User: The target is a cyclase/dehydrase from Mycobacteriaceae.

Target sequence: MAITEVREVTIEATPDEVMSVLVDMESLPQWSSAHQEIDILERDAEGRPTRARQVVKIVGVSDEQVLEYVFDDGGVSWTLVSSGQQRAQRGRYTLTPHGDASTLVRFELTVDLIAPLPGFLIRQGAKGLMDTATKGLRKRTLEVKRA

Starting nanobody, numbered sequentially along the chain: EVQLVESGGGLVQPGGSLRLSCAASGRTSIISAMAWYRQAPGKGRELVAGIANNGEIDYADSVKGRFTISRDNAKNTLYLQMNSLRPEDTAVYYCVAIRVIYFGDDEGDFSLILYWGQGTLVTVSS

Backbone model:
């Protein structure tokens, strides 16, 4: 069963400041409780990750996934290349300027798990991940901005 | 500790019906959800249906409209009504109790423990 969740957060930082955190994927385990390990497999000519292997926790179960990323002027999107516990994953951060010093961040995530769990548990876990990813991103961005 | 005992399996003709039961005992207060799984010969276990304590229900696409999950909380018993049975429904059916363990106040940060019954065989054949 595929589950789609959408969450928005306003971050008191410019789109470039938010993007710098998104590009720095190796720091994910420092601010996202869902990310245990990350290994950048490929980068584009600008050094931005295009493929990464990650160890994550989804609905209380560890999974090893490989994602393929595309960075553009308005954000980053990704799709699932391989996984032990997922049939598909699609996601995107969309960054919209919000005044001079803020960004409206829209996070969308679609997950289709292979794991034989009821959808209501999968949705609860995915919703929790989305809350952490948006609030956690804001916290991390502001922390990096002040340093 | 949760114990689960399934009953109601058997041989039935295509188009027929069966009702499976699962009696839960022991430390049943820790159960957050219950589910039916099945395993056909040569295949992995698959989810058939699940029901949460709050009444939320999910079905596998292959059984929607034919199977109904329900439970009787007073008896700690889970049911699966199986109608319009097909040969493809032939499998060992397992009752599963699901415990959700939270880490702090975040409802999205949890672990699952599954307690499995021994299974009951359903054979759909002429």
């Amino acid at each position: 069963m595929a589950i789609t969740e959408v969450r928005e957060v306003t971050i008191e930082a410019t789109p470039d400041e938010v993007m710098s955190v998104l590009v720095d994927m190796e720091s994910l385990p420092q601010w996202s409780s869902a990310h245990q390990e990350i290994d950048i497999l490929e980068r584009d000519a600008e050094g931005r990750p295009t493929r990464a292997r990650q160890v994550v926790k989804i609905v209380g179960v560890s999974d090893e996934q490989v994602l393929e990323y595309v960075f553009d002027d308005g954000g980053v999107s990704w799709t699932l290349v391989s996984s032990g516990q997922q049939r598909a994953q699609r996601g995107r951060y969309t960054l919209t300027p919000h005044g001079d010093a803020s960004t409206l961040v829209r996070f969308e995530l679609t997950v289709d798990l292979i794991a034989p769990l009821p959808g209501f548990l999968i949705r609860q876990g995915a919703k929790g991940l989305m809350d952490t990813a948006t609030k956690g991103l804001r916290k991390r961005t502001l922390e990096v901005k002040r340093a | 500790e949760v114990q689960l005992v399934e009953s109601g399996g058997g041989l039935v003709q295509p188009g027929g019906s069966l009702r499976l039961s699962c009696a839960a005992s022991g430390r049943t207060s820790i159960i957050s959800a219950m589910a039916w799984y099945r395993q056909a010969p040569g295949k992995g276990r698959e989810l058939v249906a699940g029901i949460a304590n709050n009444g939320e229900i999910d079905y596998a696409d292959s059984v929607k409209g034919r199977f109904t999950i329900s439970r009787d909380n007073a008896k700690n018993t889970l049911y699966l009504q199986m109608n319009s049975l097909r040969p493809e429904d032939t499998a060992v059916y397992y009752c599963v109790a699901i415990r959700v363990i939270y880490f702090g106040d975040d409802e999205g940060d949890f672990s699952l423990i599954l307690y499995w019954g021994q299974g009951t065989l359903v054979t759909v054949s002429s």

All structures and effects on binding here are computed predictions, not measurements.

What happens with Ala52Leu and Asp58Glu in the binder's CDR2?

Expert: Predicted affinity stays about the same, so the starting sequence remains the working design. Leu52 rests against the target's Phe120, as alanine does. Glu58 keeps the hydrogen bonds to the backbone of target Gly119 and Phe120 and reaches Pro118, but gives up a salt bridge to Arg123. The binder's CDR3 also picks up backbone hydrogen bonds, so gains and losses may cancel.

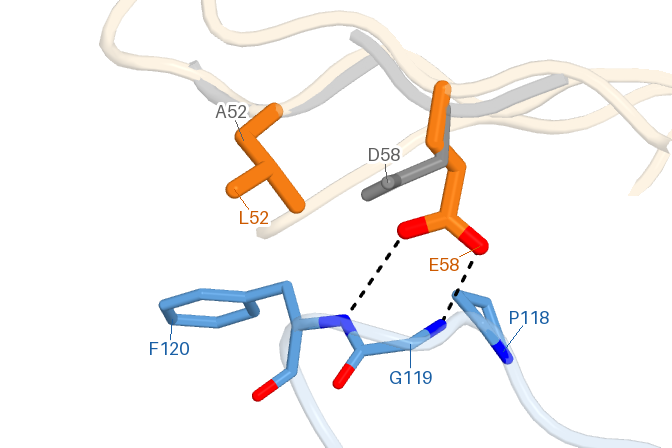
Asp58Glu and Ala52Leu near target Pro118, Gly119 and Phe120, with the old binder overlaid on the new pose, old side chains gray, new ones orange and target residues blue. Each close-up shows one of several predicted models, with close polar atoms joined by dashes; the text counts only contacts that most of the models share.

User: What about Phe103Trp with Asp109Asn, in CDR3?

Expert: Predicted affinity is essentially unchanged, and neither substitution is kept. Either aromatic ring at 103 only grazes the target's Lys57. Neutral Asn109 loses aspartate's salt bridge to that lysine and hydrogen-bonds to target Ser33 instead, which may partly compensate.

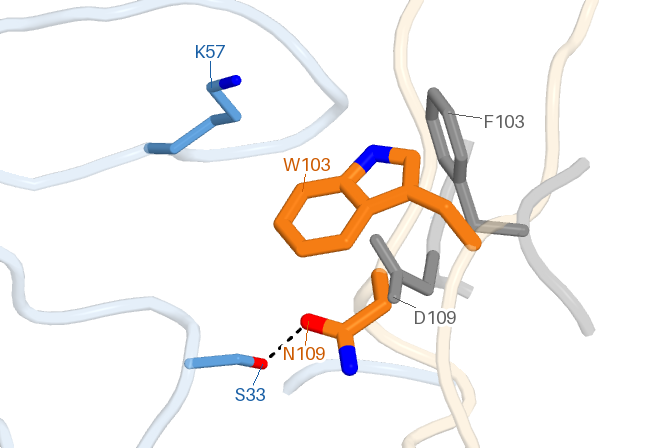
Asp109Asn and Phe103Trp beside target Ser33 and Lys57.

User: What does Gly108Thr do in the same loop?

Expert: Predicted affinity rises, and this mutant becomes the working design. Glycine hardly meets the target helix, whereas threonine sits against its Lys127 and Gly128. Nearby, the backbones of binder Phe110 and Leu112 gain hydrogen bonds to target Lys57 and Gly60, respectively. Threonine plausibly both fills a gap and steadies a flexible loop.

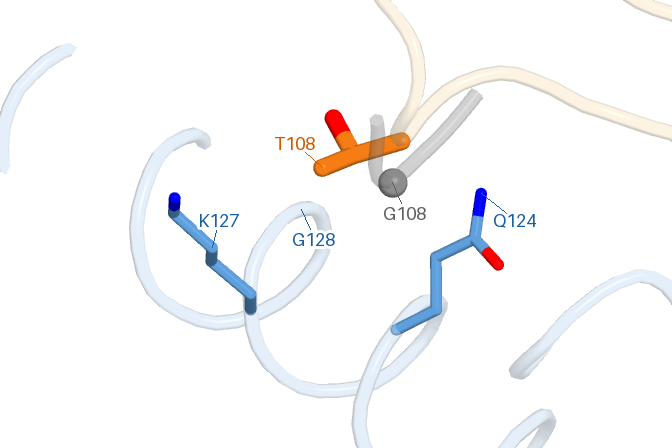
Gly108Thr with target Gln124, Lys127 and Gly128.

User: And Glu107Asp together with Ser111Leu, also in CDR3?

Expert: Predicted affinity is higher, so both join the working design. Residue 107 bonds to target Gln124 through its backbone before and after. Ser111 only brushes target Lys57 and Gly60, while leucine lies against the strand residues Lys57 and Ser62, although binder Phe110 loses its hydrogen bond to Lys57. Leucine may suit the hydrocarbon stem of that lysine, but the paired change cannot assign credit.

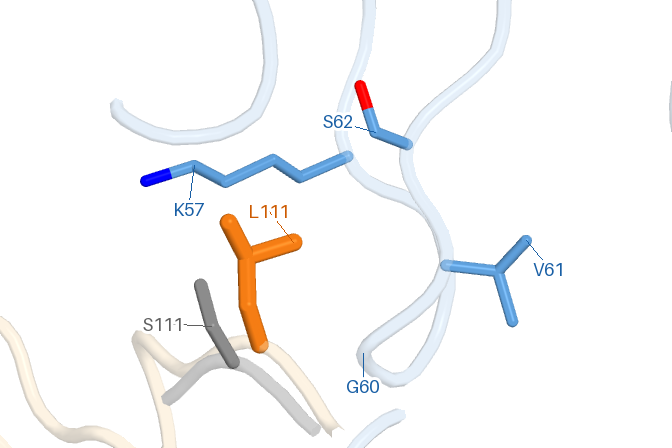
Ser111Leu beside target Lys57, Gly60, Val61 and Ser62.

User: How does the mutant with Thr108Gly and Leu111Thr fare?

Expert: Predicted affinity falls sharply, and the working design stands. Gly108 retains only faint contact with target Gln124 and Gly128. The shorter Thr111 leaves target Lys57 and Ser62 and just skims Gly60. The loop thus loses packing against both helix and strand, and either loss could contribute.

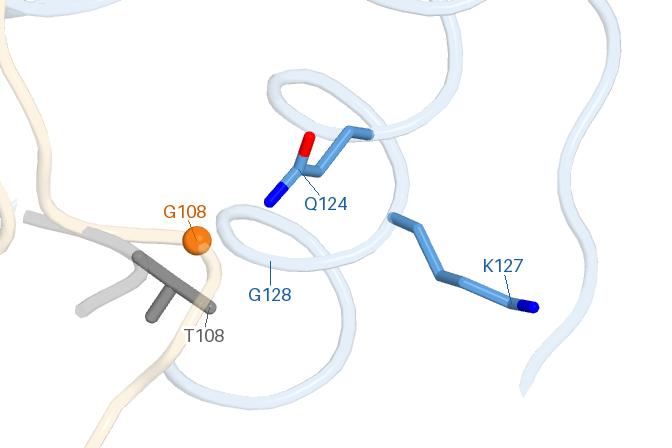
Thr108Gly near target Gln124, Lys127 and Gly128.

User: What is the effect of Gly50Gln in CDR2?

Expert: Predicted affinity is much lower, and the mutant is set aside. Gly50 has marginal contact with the target's Phe120. With glutamine, the binder cannot be placed reliably on the target, so there are no trustworthy new contacts to explain the result.

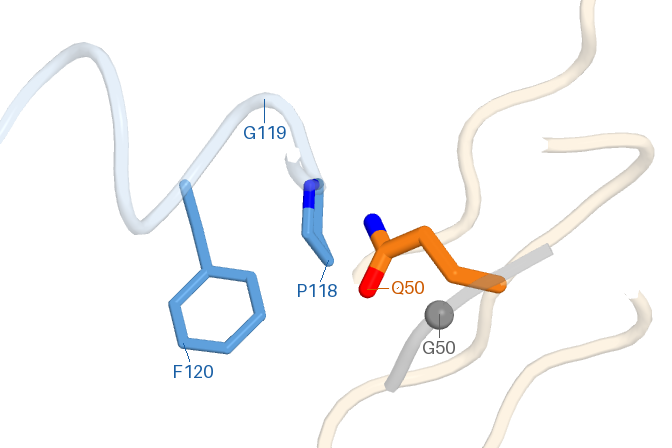
Gly50Gln with target Pro118, Gly119 and Phe120.

User: What if Asp107Arg reverses a charge in CDR3?

Expert: Predicted affinity falls, so Asp107 stays. Arginine makes the same backbone hydrogen bond to target Gln124 as aspartate and glutamate do. The visible loss is in the framework, where binder Tyr37 no longer leans on target Pro116. The local contacts do not account for the decline.

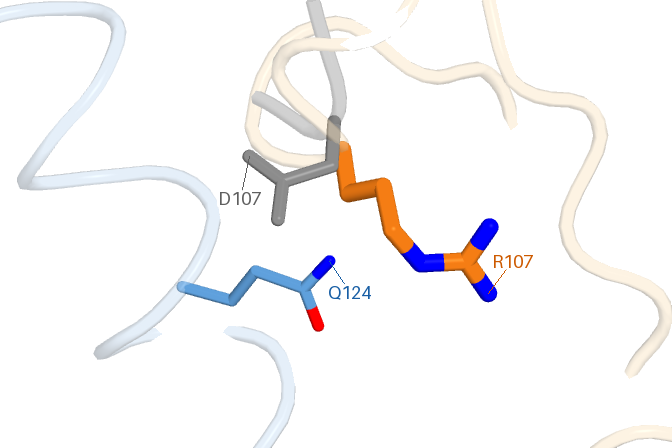
Asp107Arg beside target Gln124.

User: How about Ala33Val in CDR1, combined with Leu111Asp?

Expert: This mutant has lower predicted affinity and is not carried forward. Valine touches the target's Phe120, as alanine does. Asp111 exchanges leucine's packing against target Lys57 and Ser62 for a salt bridge to Lys57. Binder Leu47 and Ile98 also lose contact with target Pro116 and Pro118, respectively. Reduced nonpolar contact may be the cost, though this pair alone cannot show which substitution is responsible.

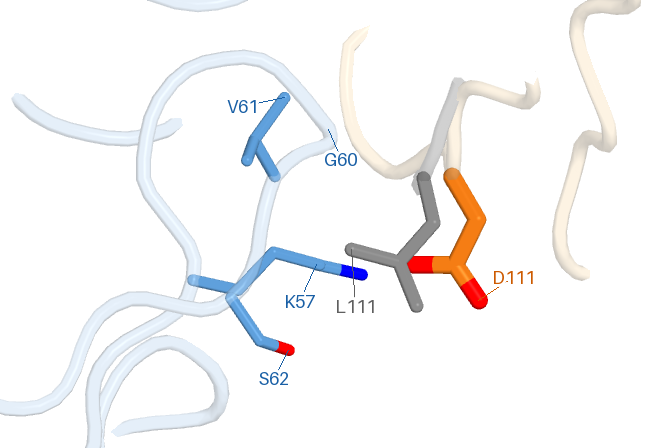
Leu111Asp near target Lys57, Gly60, Val61 and Ser62.

User: What comes of Phe110Gln in CDR3?

Expert: Predicted affinity falls steeply, so phenylalanine is retained. Its ring spans target Val59 and Gly60 in a loop and Gln124 and Gly125 in the helix, while glutamine reaches only Gly125. Binder Asp107 also loses its bond to target Gln124, and binder Asp109 and Leu111 let go of target Lys57. The broad, rigid ring appears to anchor its neighbours in a way that a flexible polar chain cannot.

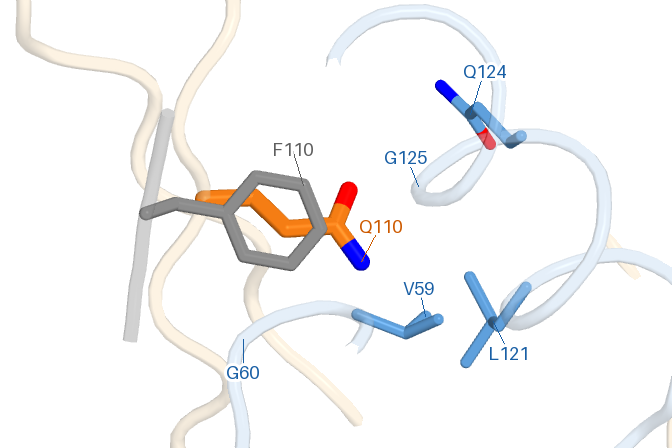
Phe110Gln among target Val59, Gly60, Leu121, Gln124 and Gly125.

User: And Thr108Val?

Expert: Predicted affinity is far lower, and Thr108 remains. Valine still meets target Gly128 but not Lys127, and binder Leu111 comes away from target Lys57 and Ser62. Valine has nearly threonine's shape, with a methyl replacing the hydroxyl, so bulk alone seems insufficient. The hydroxyl may favor the loop's conformation or its exposure to water, although no hydrogen bond from it to the target is predicted.

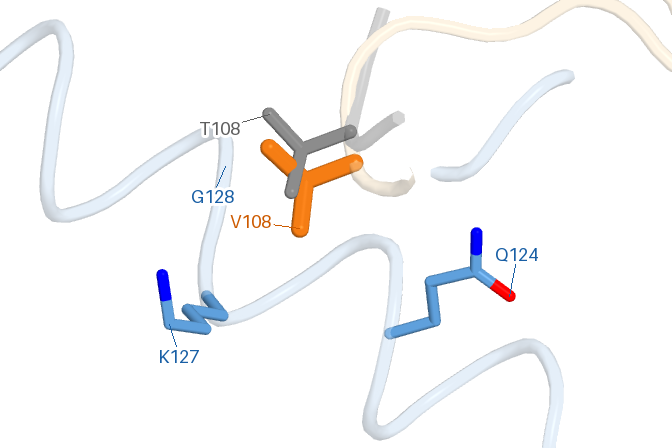
Thr108Val beside target Gln124, Lys127 and Gly128.

User: What do Asp109Gln and Leu112Ile do together in CDR3?

Expert: There is a large fall in predicted affinity, and neither is adopted. Gln109 trades the salt bridge with target Lys57 for a hydrogen bond to the backbone of Ser33. Leu112 nestles against target Gly60, Leu117 and Leu121 and bonds backbone to backbone with Gly60, whereas isoleucine contacts only Val59. Binder Leu47 also loses target Pro116. Since the earlier Asn109 mutant makes a similar trade with no net cost, suspicion falls on isoleucine's branching near the backbone, though it is not isolated here.

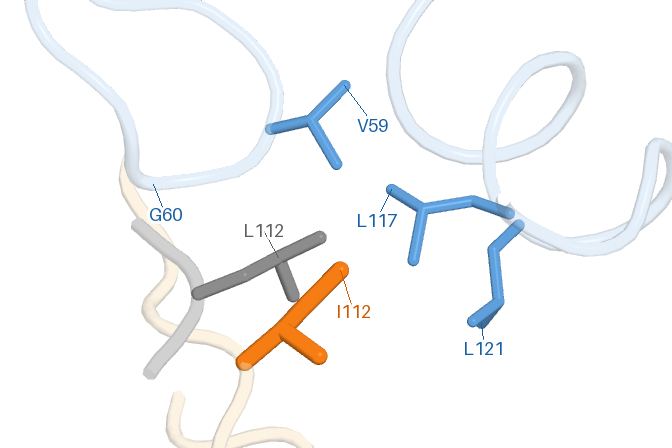
Leu112Ile with target Val59, Gly60, Leu117 and Leu121.

User: How does Phe103Arg compare with the working design?

Expert: Its predicted affinity is much lower, so Phe103 is kept. Phenylalanine sits at the edge of contact with target Lys57, and arginine brings a second positive charge close to that lysine. Repulsion probably rearranges the loop. New hydrogen bonds form to target Ser33 and Gly60, but binder Leu111 loses target Lys57, and binder Asp107 and Phe110 lose target Gln124.

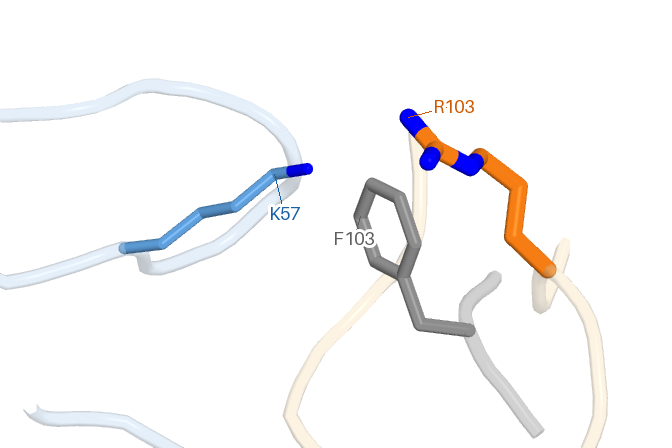
Phe103Arg next to target Lys57.

User: What does Leu111Asp do on its own?

Expert: Predicted affinity falls a long way, leaving the working design as it is. Aspartate again forms a salt bridge with target Lys57 in place of leucine's packing against Lys57 and Ser62, and no other contact changes. The charge pair apparently cannot repay the lost packing and the cost of stripping water from aspartate. The decline is milder when Ala33Val accompanies it, hinting that valine helps in that setting.

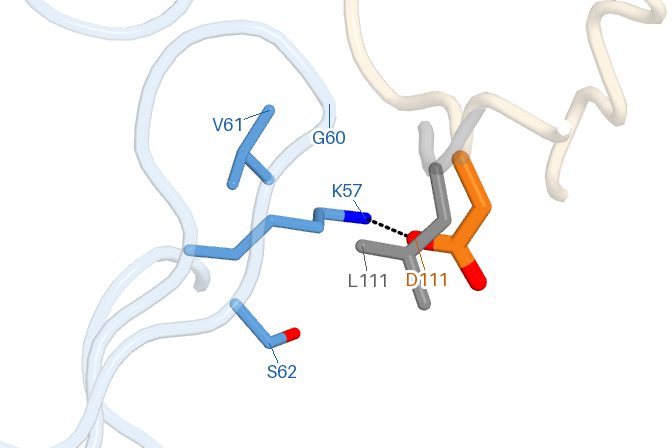
Leu111Asp beside target Lys57, Gly60, Val61 and Ser62.

User: What about Glu56Met in CDR2 with Tyr102Asp in CDR3?

Expert: Predicted affinity is far lower, and both are dropped. Met56 stays against target Phe120 but cannot make glutamate's salt bridge to Arg123. Asp102 loses tyrosine's hydrogen bond to target Gln124 and finds no lasting partner. Binder Asp107 loses its own bond to Gln124 and ends up near the like-charged target Asp131, while binder Leu111 leaves the strand. This suggests a displaced CDR3, without separating the two substitutions.

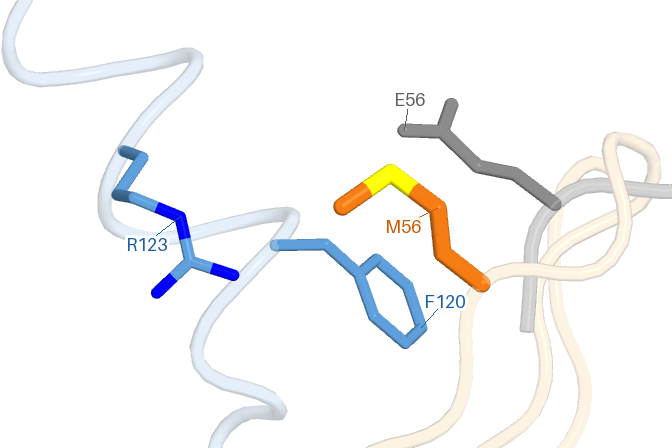
Glu56Met with target Phe120 and Arg123.

User: And Arg99Glu plus Phe103Leu, both in CDR3?

Expert: Predicted affinity falls markedly, so the working design is unchanged. Neither residue at 99 holds a stable contact with the target. Leu103 engages target Lys57 more closely than phenylalanine does, but binder Leu111 and Leu112 lose packing against target Ser62 and Gly60, respectively. Either substitution might reshape the loop, and the contacts explain little of so large a drop.

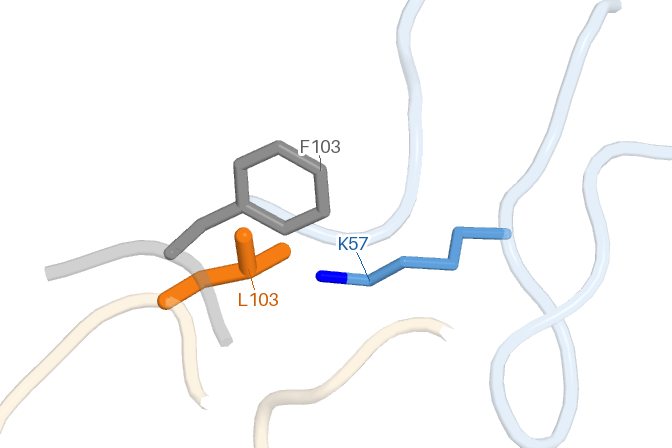
Phe103Leu beside target Lys57.

User: What happens with Phe103Glu and Leu111Ser?

Expert: The pair gives much lower predicted affinity and is not kept. Glu103 turns a glancing contact with target Lys57 into a salt bridge, while Ser111 gives up leucine's packing and scarcely reaches target Lys57 and Gly60. As with Leu111Asp, a new charge pair with this lysine does not seem to make up for removing hydrophobic side chains around it.

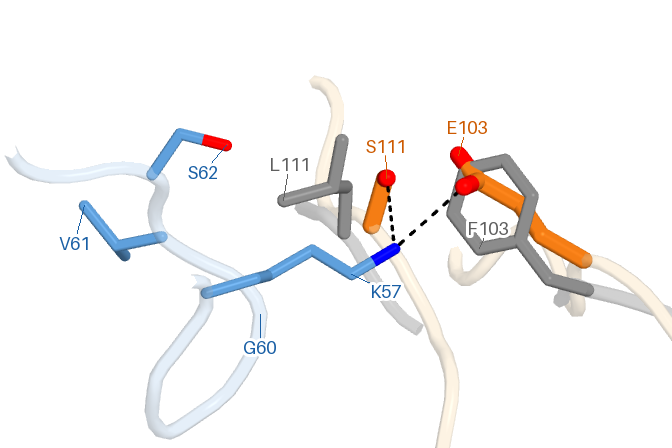
Leu111Ser and Phe103Glu near target Lys57, Gly60, Val61 and Ser62.

User: How do Ala33Val and Gly50Gln behave together?

Expert: Predicted affinity rises, and both enter the working design. Val33 keeps the contact with target Phe120, and Gln50 settles against Pro118, where glycine only grazes Phe120. Binder Val100 and Phe110 both gain contact with target Leu121. Meanwhile, binder Glu56 and Asp58 lose their packing against Phe120, and Glu56 its salt bridge to target Arg123. Because Gly50Gln alone is strongly unfavorable, its effect appears to depend on residue 33. Valine may shift the fit enough to accommodate glutamine.

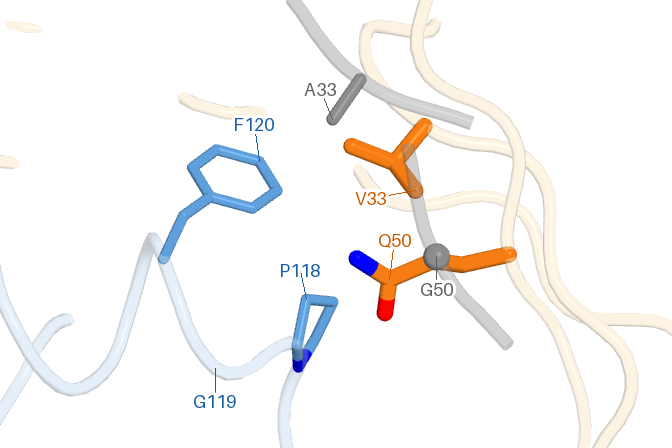
Gly50Gln and Ala33Val with target Pro118, Gly119 and Phe120.

User: Which design is best overall?

Expert: It is this working design, which carries Ala33Val, Gly50Gln, Glu107Asp, Gly108Thr and Ser111Leu. Its predicted affinity is far higher than that of the starting nanobody, and its interface is modelled with confidence.

Final sequence: EVQLVESGGGLVQPGGSLRLSCAASGRTSIISVMAWYRQAPGKGRELVAQIANNGEIDYADSVKGRFTISRDNAKNTLYLQMNSLRPEDTAVYYCVAIRVIYFGDDDTDFLLILYWGQGTLVTVSS

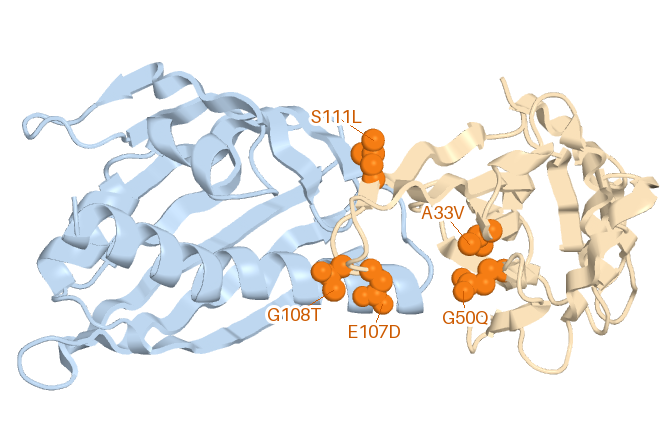
The whole final complex, with the target pale blue, the binder pale orange and side chains that differ from the start as orange spheres.

User: What does this target want from a binder?

Expert: The predictions favor a CDR3 that fits closely against both the target's Lys57 to Ser62 stretch and its helix from Leu121 to Gly128. On the binder, that means an aromatic Phe110 bridging the two, a hydrophobic Leu111 against target Lys57, and Leu112 against target Leu117 and Leu121, its backbone bonded to Gly60. Binder position 108 does best with small, polar threonine. Binder Tyr102 and Asp109 add a hydrogen bond to target Gln124 and a salt bridge to Lys57, though neither is varied alone.

The target's Pro116, Pro118 and Phe120 form a second, nonpolar patch, covered by binder Val33, Tyr37, Leu47, Gln50 and Ile98. Here the predictions favor Gln50 when it comes with Val33, so a substitution that fails alone can still be useful with a partner.

They disfavor glutamine at binder position 110, short polar or acidic residues at 111, glycine or valine at 108, arginine at 103 or 107, and probably isoleucine at 112. Around the target's Lys57, preserving hydrophobic packing is expected to serve binding better than trading it for another salt bridge.